The target is a bacterial DUF86 domain-containing protein.

Target sequence: MPNPRDIRDYLHDILHDIDNARNFTSNMSLPEFQADEKTIYAVAKCLENIGEAVKRMPDDIRDKYNIIPWREIAGMRDILSHEYFQVEVAEMWITVQNDLQSLEDAVKQILSEMEFRQ

Starting binder: MKKPPIDMDSGFARLILSPMKAPIYKKLLENYKNGIDKEESLKILIKNMKKFGFGEYTDEEIKEIVDELVK

The two are predicted to dock like this:
Amino acid sequence: MPNPRDIRDYLHDILHDIDNARNFTSNMSLPEFQADEKTIYAVAKCLENIGEAVKRMPDDIRDKYNIIPWREIAGMRDILSHEYFQVEVAEMWITVQNDLQSLEDAVKQILSEMEFRQ
Amino acid sequence: MKKPPIDMDSGFARLILSPMKAPIYKKLLENYKNGIDKEESLKILIKNMKKFGFGEYTDEEIKEIVDELVK
């Protein structure tokens, strides 16, 4: 099982990639995103990195914070790593706009609770 | 009480379901729904869904997702 410092590092990696995905898409419309191949690749990498960090979360963390859709996020990593061209760009956009906030909130809650574990 | 295997309203779920919109998978789902080569269609669906992001799901869970998709 990863030690608590490794888990905190993975959680901070998730927050970092959420920030990047939002920053890369800021002040864009969906049609602008769809036409911007460089930004699409950058966002896909952010989402892939988030999924990789999620795959490293131990079962006891996943069970405790089961409001987070851990398996779907882990599956996102597999799709973006192996089947990128089968993923609709609009679905990447929607994920960034609609689903990263609740993940960010949950990750911040986990970090806060780990701070008080002792 | 039955746990749903996936939240269809989640953007993460829609992302990993995205490849199922391809014509070959739409045809497999249609055949499964209509009972045409049902067992073989399901086997192919489960195999491919595990490749497309459902690797952490059991065969039974994937069948439940397929049943939901064809409703």

All structures and outcomes here are computed, so any statement about binding is a prediction rather than a measurement.

## Variant 1: positions 15 and 57

Combining L15Y and Y57K in the binder is predicted to be very damaging relative to the starting design, our first parent. L15, in the first helix, rests against target M76, E91, M92 and T95, while Y57, in a loop, lies against target R71 and hydrogen-bonds to target E72. The variant cannot be placed reliably on the target. Tyrosine may crowd the leucine's site, or lysine may sit poorly beside arginine.

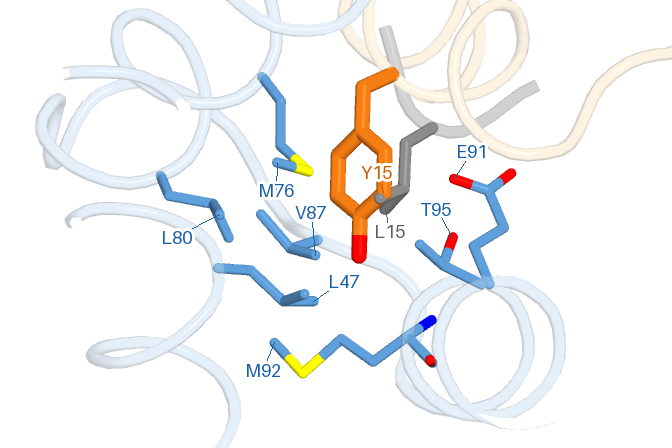
L15Y near target M76, E91, M92 and T95, with the old side chain gray, the new one orange and target residues blue. Only one of the repeated predictions is pictured each time, with dashes for its possible hydrogen bonds; a bond that most other predictions lack is treated as absent in the text.

## Variant 2: positions 12, 19, 56 and 61

F12I, P19V, E56R and E61M together are expected to hurt badly. Binder E56 and E61 form salt bridges with target R62 and R71, respectively. Both bridges disappear, and the new R56 puts a positive charge beside target R62, a plausible source of repulsion. In the first helix, I12 keeps much of the phenylalanine's site but no longer reaches target P69 or L100, while V19 adds contact with target E83.

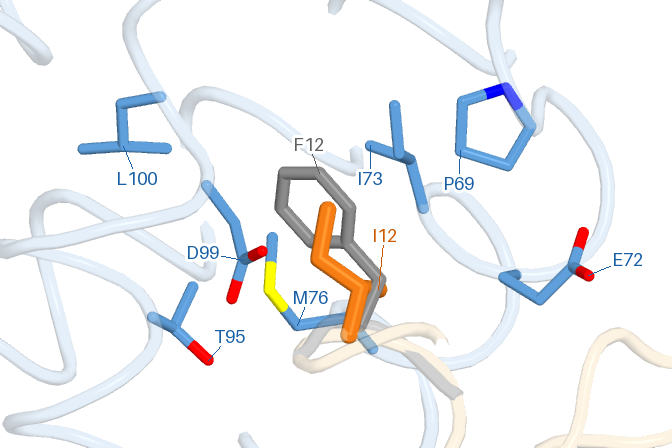
F12I among target P69, E72, I73, M76 and L100.

## Variant 3: positions 52 and 56

The pair F52Y and E56D is computed to be unfavorable, although the contacts offer little explanation. Binder Y52, in a loop, keeps the contact with target E83 and adds target H82. The shorter D56 still pairs with target R62 and holds the backbone hydrogen bond to target R71. The visible loss is binder Y57's hydrogen bond to target E72.

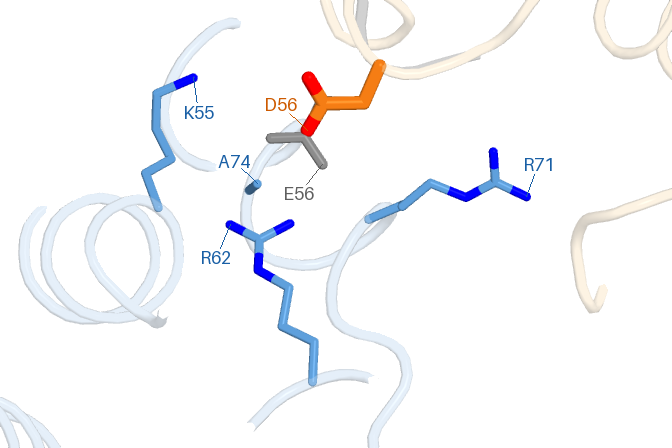
E56D beside target R62 and R71.

## Variant 4: positions 56 and 57

With E56D and Y57L, the substitutions are predicted to be severely damaging. This time the binder's aspartate pairs with target R71 instead of R62, and binder E61 loses its own bridge to that arginine. L57 still touches target R71, but its side chain cannot hydrogen-bond to target E72. Binder G11 also loses its backbone hydrogen bonds to target T95 and D99, suggesting a shift that spreads beyond the loop.

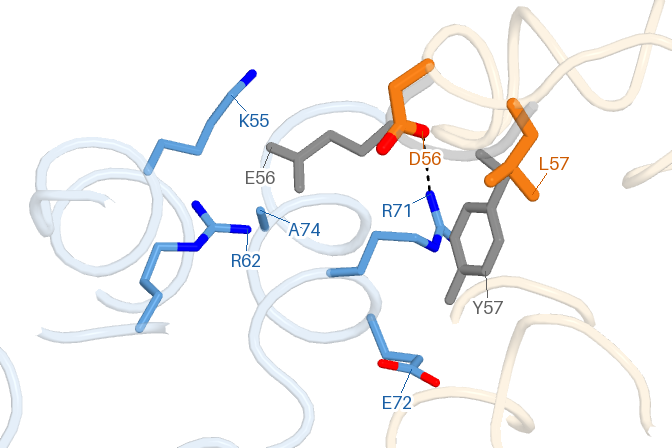
E56D and Y57L near target R62, R71 and E72.

## Variant 5: positions 6, 19, 36 and 52

I6L, P19L, I36K and F52Y are expected to hurt as a set. Binder positions 6 and 52 keep their contacts with target E72 and E83, respectively, and position 36 stays off the interface. Where binder P19 sits against target I79 and Q86, leucine only grazes target I79 and E83. Binder I16 also slips off target E72 and I79, so proline's compact, rigid ring may help seat the helix.

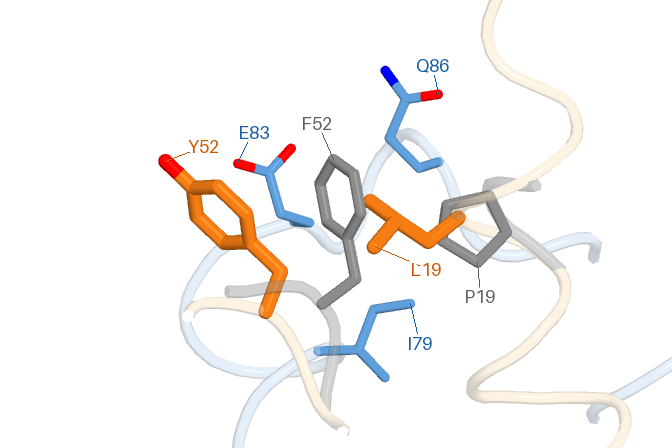
F52Y and P19L with target I79, E83 and Q86.

## Variant 6: positions 10, 12, 56 and 61

Together, S10N, F12K, E56Y and E61D are computed to be highly unfavorable. No dependable binding arrangement emerges, so the parent's contacts are our only guide. Binder S10 hardly meets the target, but F12 lies among target I73, M76 and L100, oily surroundings for a lysine. Tyrosine at 56 also removes the charge facing target R62, and aspartate at 61 shortens the reach toward target R71.

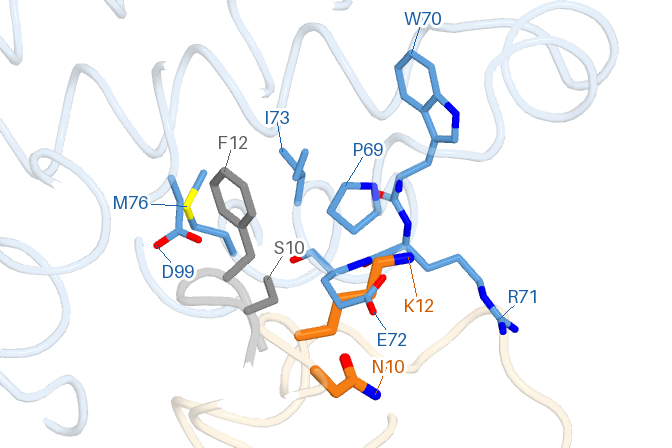
F12K and S10N, overlaid on the parent's pose, near target E72, I73, M76 and D99.

## Variant 7: positions 21 and 57

K21A with Y57L is expected to hurt greatly, and the model finds no convincing complex. Alanine removes the binder's salt bridge to target E88, while leucine removes the ring that lies against target R71 and bonds to target E72. Y57L has now appeared with different partners in poor variants, which casts suspicion on it without isolating it.

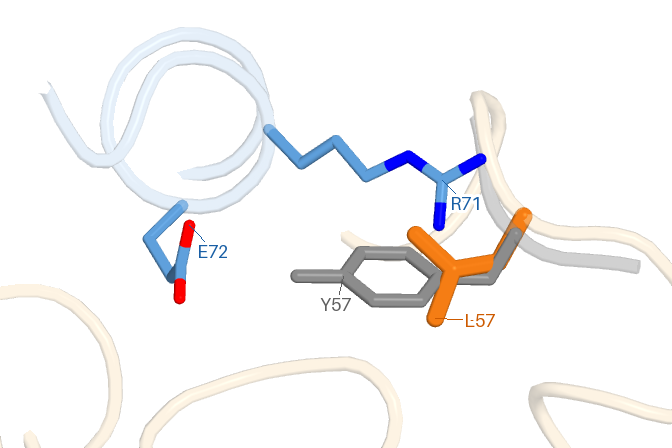
Y57L next to target R71 and E72.

## Variant 8: positions 14, 16, 52 and 56

R14Y, I16F, F52Y and E56Q are predicted to be strongly damaging in combination. The binder's placement becomes uncertain. In the parent, I16 fits against target E72, G75, M76 and I79, where a phenyl ring may be too bulky. R14Y and E56Q remove the charges that pair with target E91 and R62, respectively, and glutamine's similar shape cannot recreate a salt bridge.

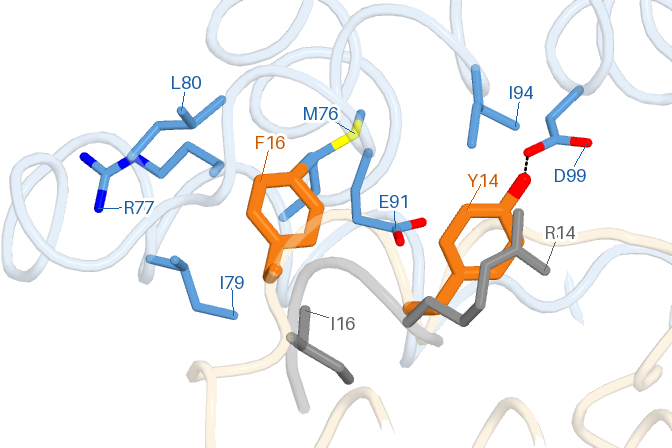
I16F and R14Y around target M76, I79 and E91.

## Variant 9: positions 12, 56, 57 and 61

The combination of F12A, E56N, Y57L and E61S is computed to be very unfavorable, again without a trustworthy pose. Alanine probably leaves the binder's site against target I73 and M76 underfilled. The other substitutions strip away the acids and the aromatic ring that engage target R62, R71 and E72. With both regions altered, neither can take the blame alone.

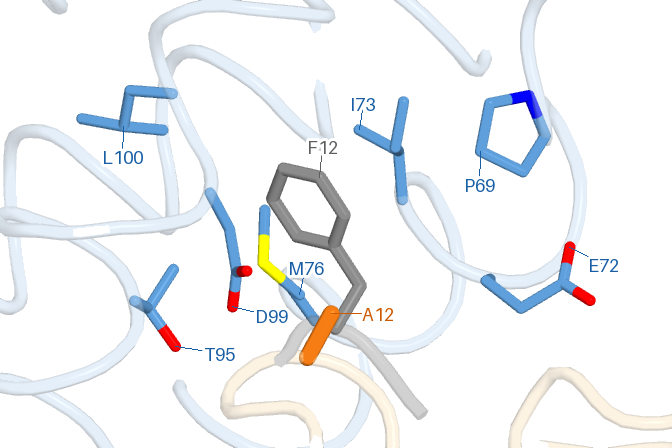
F12A facing target P69, I73, M76 and L100.

## Variant 10: positions 7 and 18

D7K and S18T are predicted to be tolerated, with little net change, and the parent stays. Binder K7, in the opening loop, hydrogen-bonds to the backbone of target I67 and uses its own backbone to bond to target E72. Threonine's extra methyl group lets helix position 18 rest on target V87 and E88, which serine only brushes. Perhaps offsetting this, binder P19 loses target Q86 and binder Y57 loses its hydrogen bond.

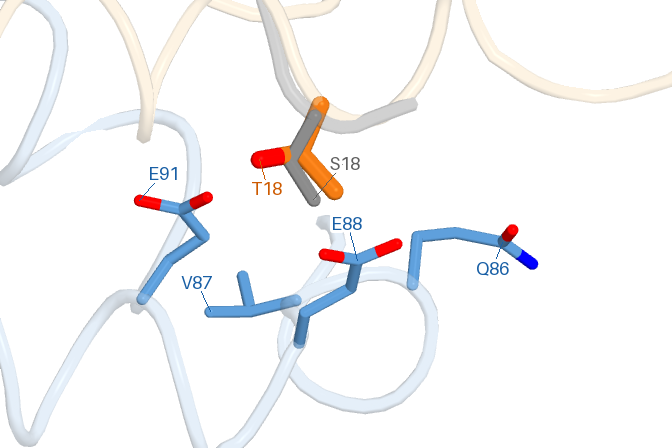
S18T alongside target Q86, V87 and E88.

## Variant 11: positions 18 and 57

Pairing S18T with Y57H is expected to help, and both substitutions carry forward in a new parent. Binder T18 settles against target Q86 and V87. H57 keeps a flat, polar ring against target R71, though it shows no hydrogen bond to target E72 in this model. Binder L15 and P19 lose contact with target M92 and Q86, respectively. Since S18T with D7K changes little, histidine may contribute, but neither substitution is tested alone.

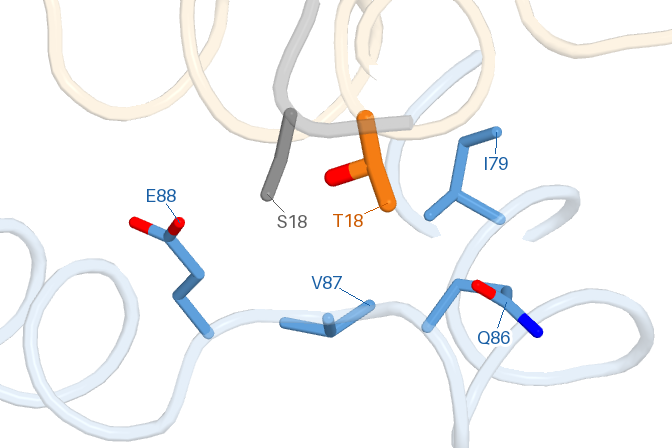
S18T near target I79, Q86, V87 and E88.

## Variant 12: positions 11, 18, 21 and 53

Adding G11H, T18L, K21R and G53Y to this parent is predicted to be very damaging, leaving no well-defined complex. Every substitution adds bulk. Binder G11 comes close enough for its backbone to bond to target D99, and G53 skims target R71, G75 and I79, so rings may not fit at either place. Leucine might also crowd target Q86 and V87, while arginine preserves the charge facing target E88.

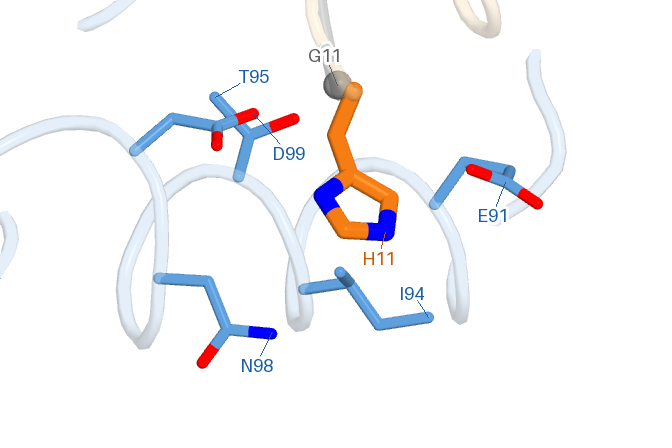
G11H close to target E91, T95 and D99.

## Variant 13: positions 14 and 52

R14N plus F52Y is computed to be strongly unfavorable. Binder N14 still touches target E91 but cannot form the arginine's salt bridge, and Y52 again contacts target H82 and E83. The lost charge may matter in this parent, though these modest contact changes do not fully explain such a large drop. Every variant containing F52Y fares poorly, always alongside other substitutions.

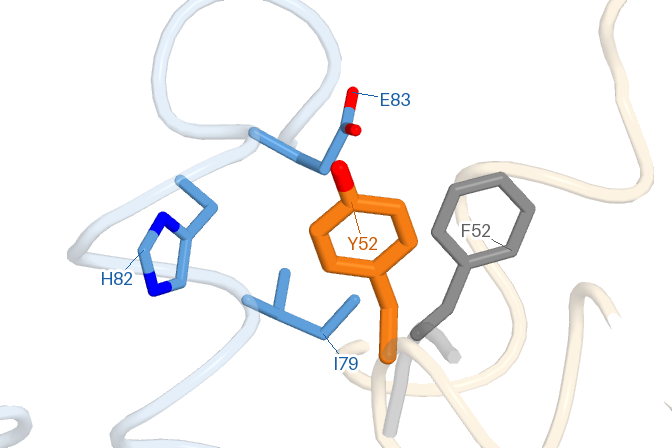
F52Y beside target I79, H82 and E83.

## Variant 14: positions 4, 8, 12 and 55

P4K, M8F, F12I and G55S are predicted to be advantageous together, and all enter the new parent. Binder I12 covers less of the target than phenylalanine, but keeps target E72, I73 and D99 and gains backbone hydrogen bonds to target T95 and D99. In the loops, binder K4 reaches target I67, S55 grazes target D78, and F8 makes no lasting contact.

Binder R14 loses its salt bridge to target E91 as binder K21 gains one, which may compensate. F12I also appears in the poor variant 2, so its value probably depends on the accompanying substitutions.

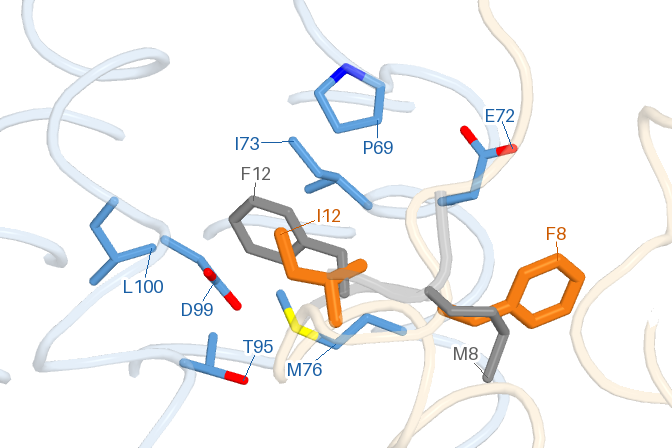
F12I and M8F, with target E72, I73, T95 and D99.

## Variant 15: positions 11, 12, 16 and 56

G11F, I12W, I16Y and E56D are expected to hurt severely, and no credible pose results. Large rings now crowd the helix face where binder G11 and I12 bond to target T95 and D99, and where I16 meets target G75, M76 and I79. They plausibly prevent that close approach. Aspartate also shortens the binder's reach to target R62.

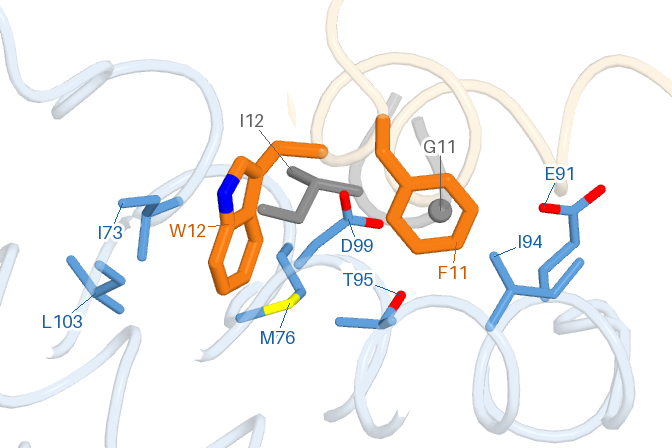
I12W and G11F near target I73, M76, T95 and D99.

## Variant 16: positions 4, 10, 56 and 57

The set K4M, S10G, E56N and H57W is computed to be highly unfavorable. Binder N56 keeps the backbone bond to target R71 but loses the bridge to target R62. W57 lies against target R71 and E72 without the hydrogen bond to E72 that histidine makes in this parent. Binder M4 leaves target I67, G10 makes no lasting contact, and binder G11 and I12 lose their bonds to target T95. Restoring binder R14's bridge to target E91 apparently cannot offset these losses.

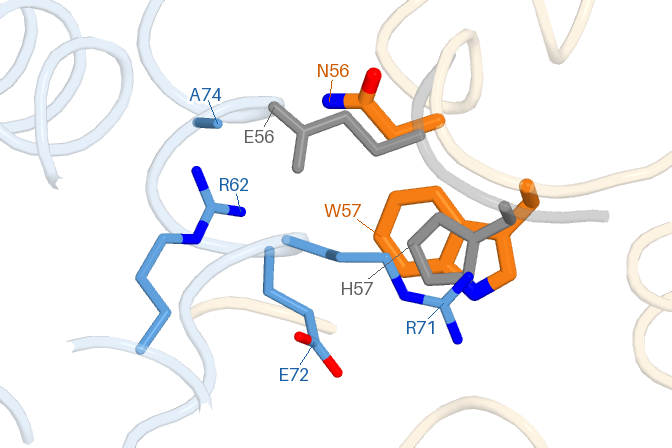
E56N and H57W around target R62, R71 and E72.

## The resulting design

The best design is variant 14, which carries P4K, M8F, F12I, S18T, G55S and Y57H. It is predicted to bind far better than the start, with a confidently modelled interface.

Final binder: MKKKPIDFDSGIARLILTPMKAPIYKKLLENYKNGIDKEESLKILIKNMKKFGFSEHTDEEIKEIVDELVK

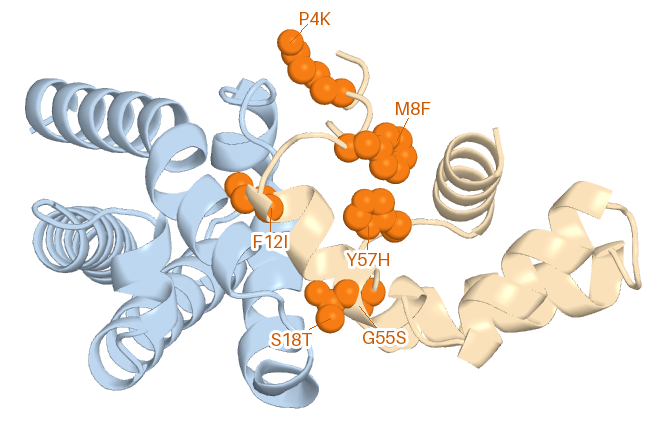
The final complex, with the target pale blue, the binder pale orange and side chains that differ from the start as orange spheres.

## What this target wants

The predictions favor a close-fitting first helix. That means glycine at binder position 11, near target T95 and D99, and hydrophobic side chains at 12, 15 and 16 against target I73, M76 and I79. Isoleucine or phenylalanine can serve at 12, with leucine at 15 and isoleucine at 16. Threonine at 18 and proline at 19 complete this face, while binder R14 and K21 offer positive charge toward target E88 and E91.

Opposite target R62 and R71, the predictions favor glutamates at binder positions 56 and 61, with a polar ring, histidine or tyrosine, at 57. Every variant replacing E56 fares worse, even with aspartate.

They disfavor large rings at 11, 15 and 16, lysine, alanine or tryptophan at 12, tyrosine at 52, and leucine, lysine or tryptophan at 57. Because every variant combines substitutions, these preferences remain inferences from patterns across the designs.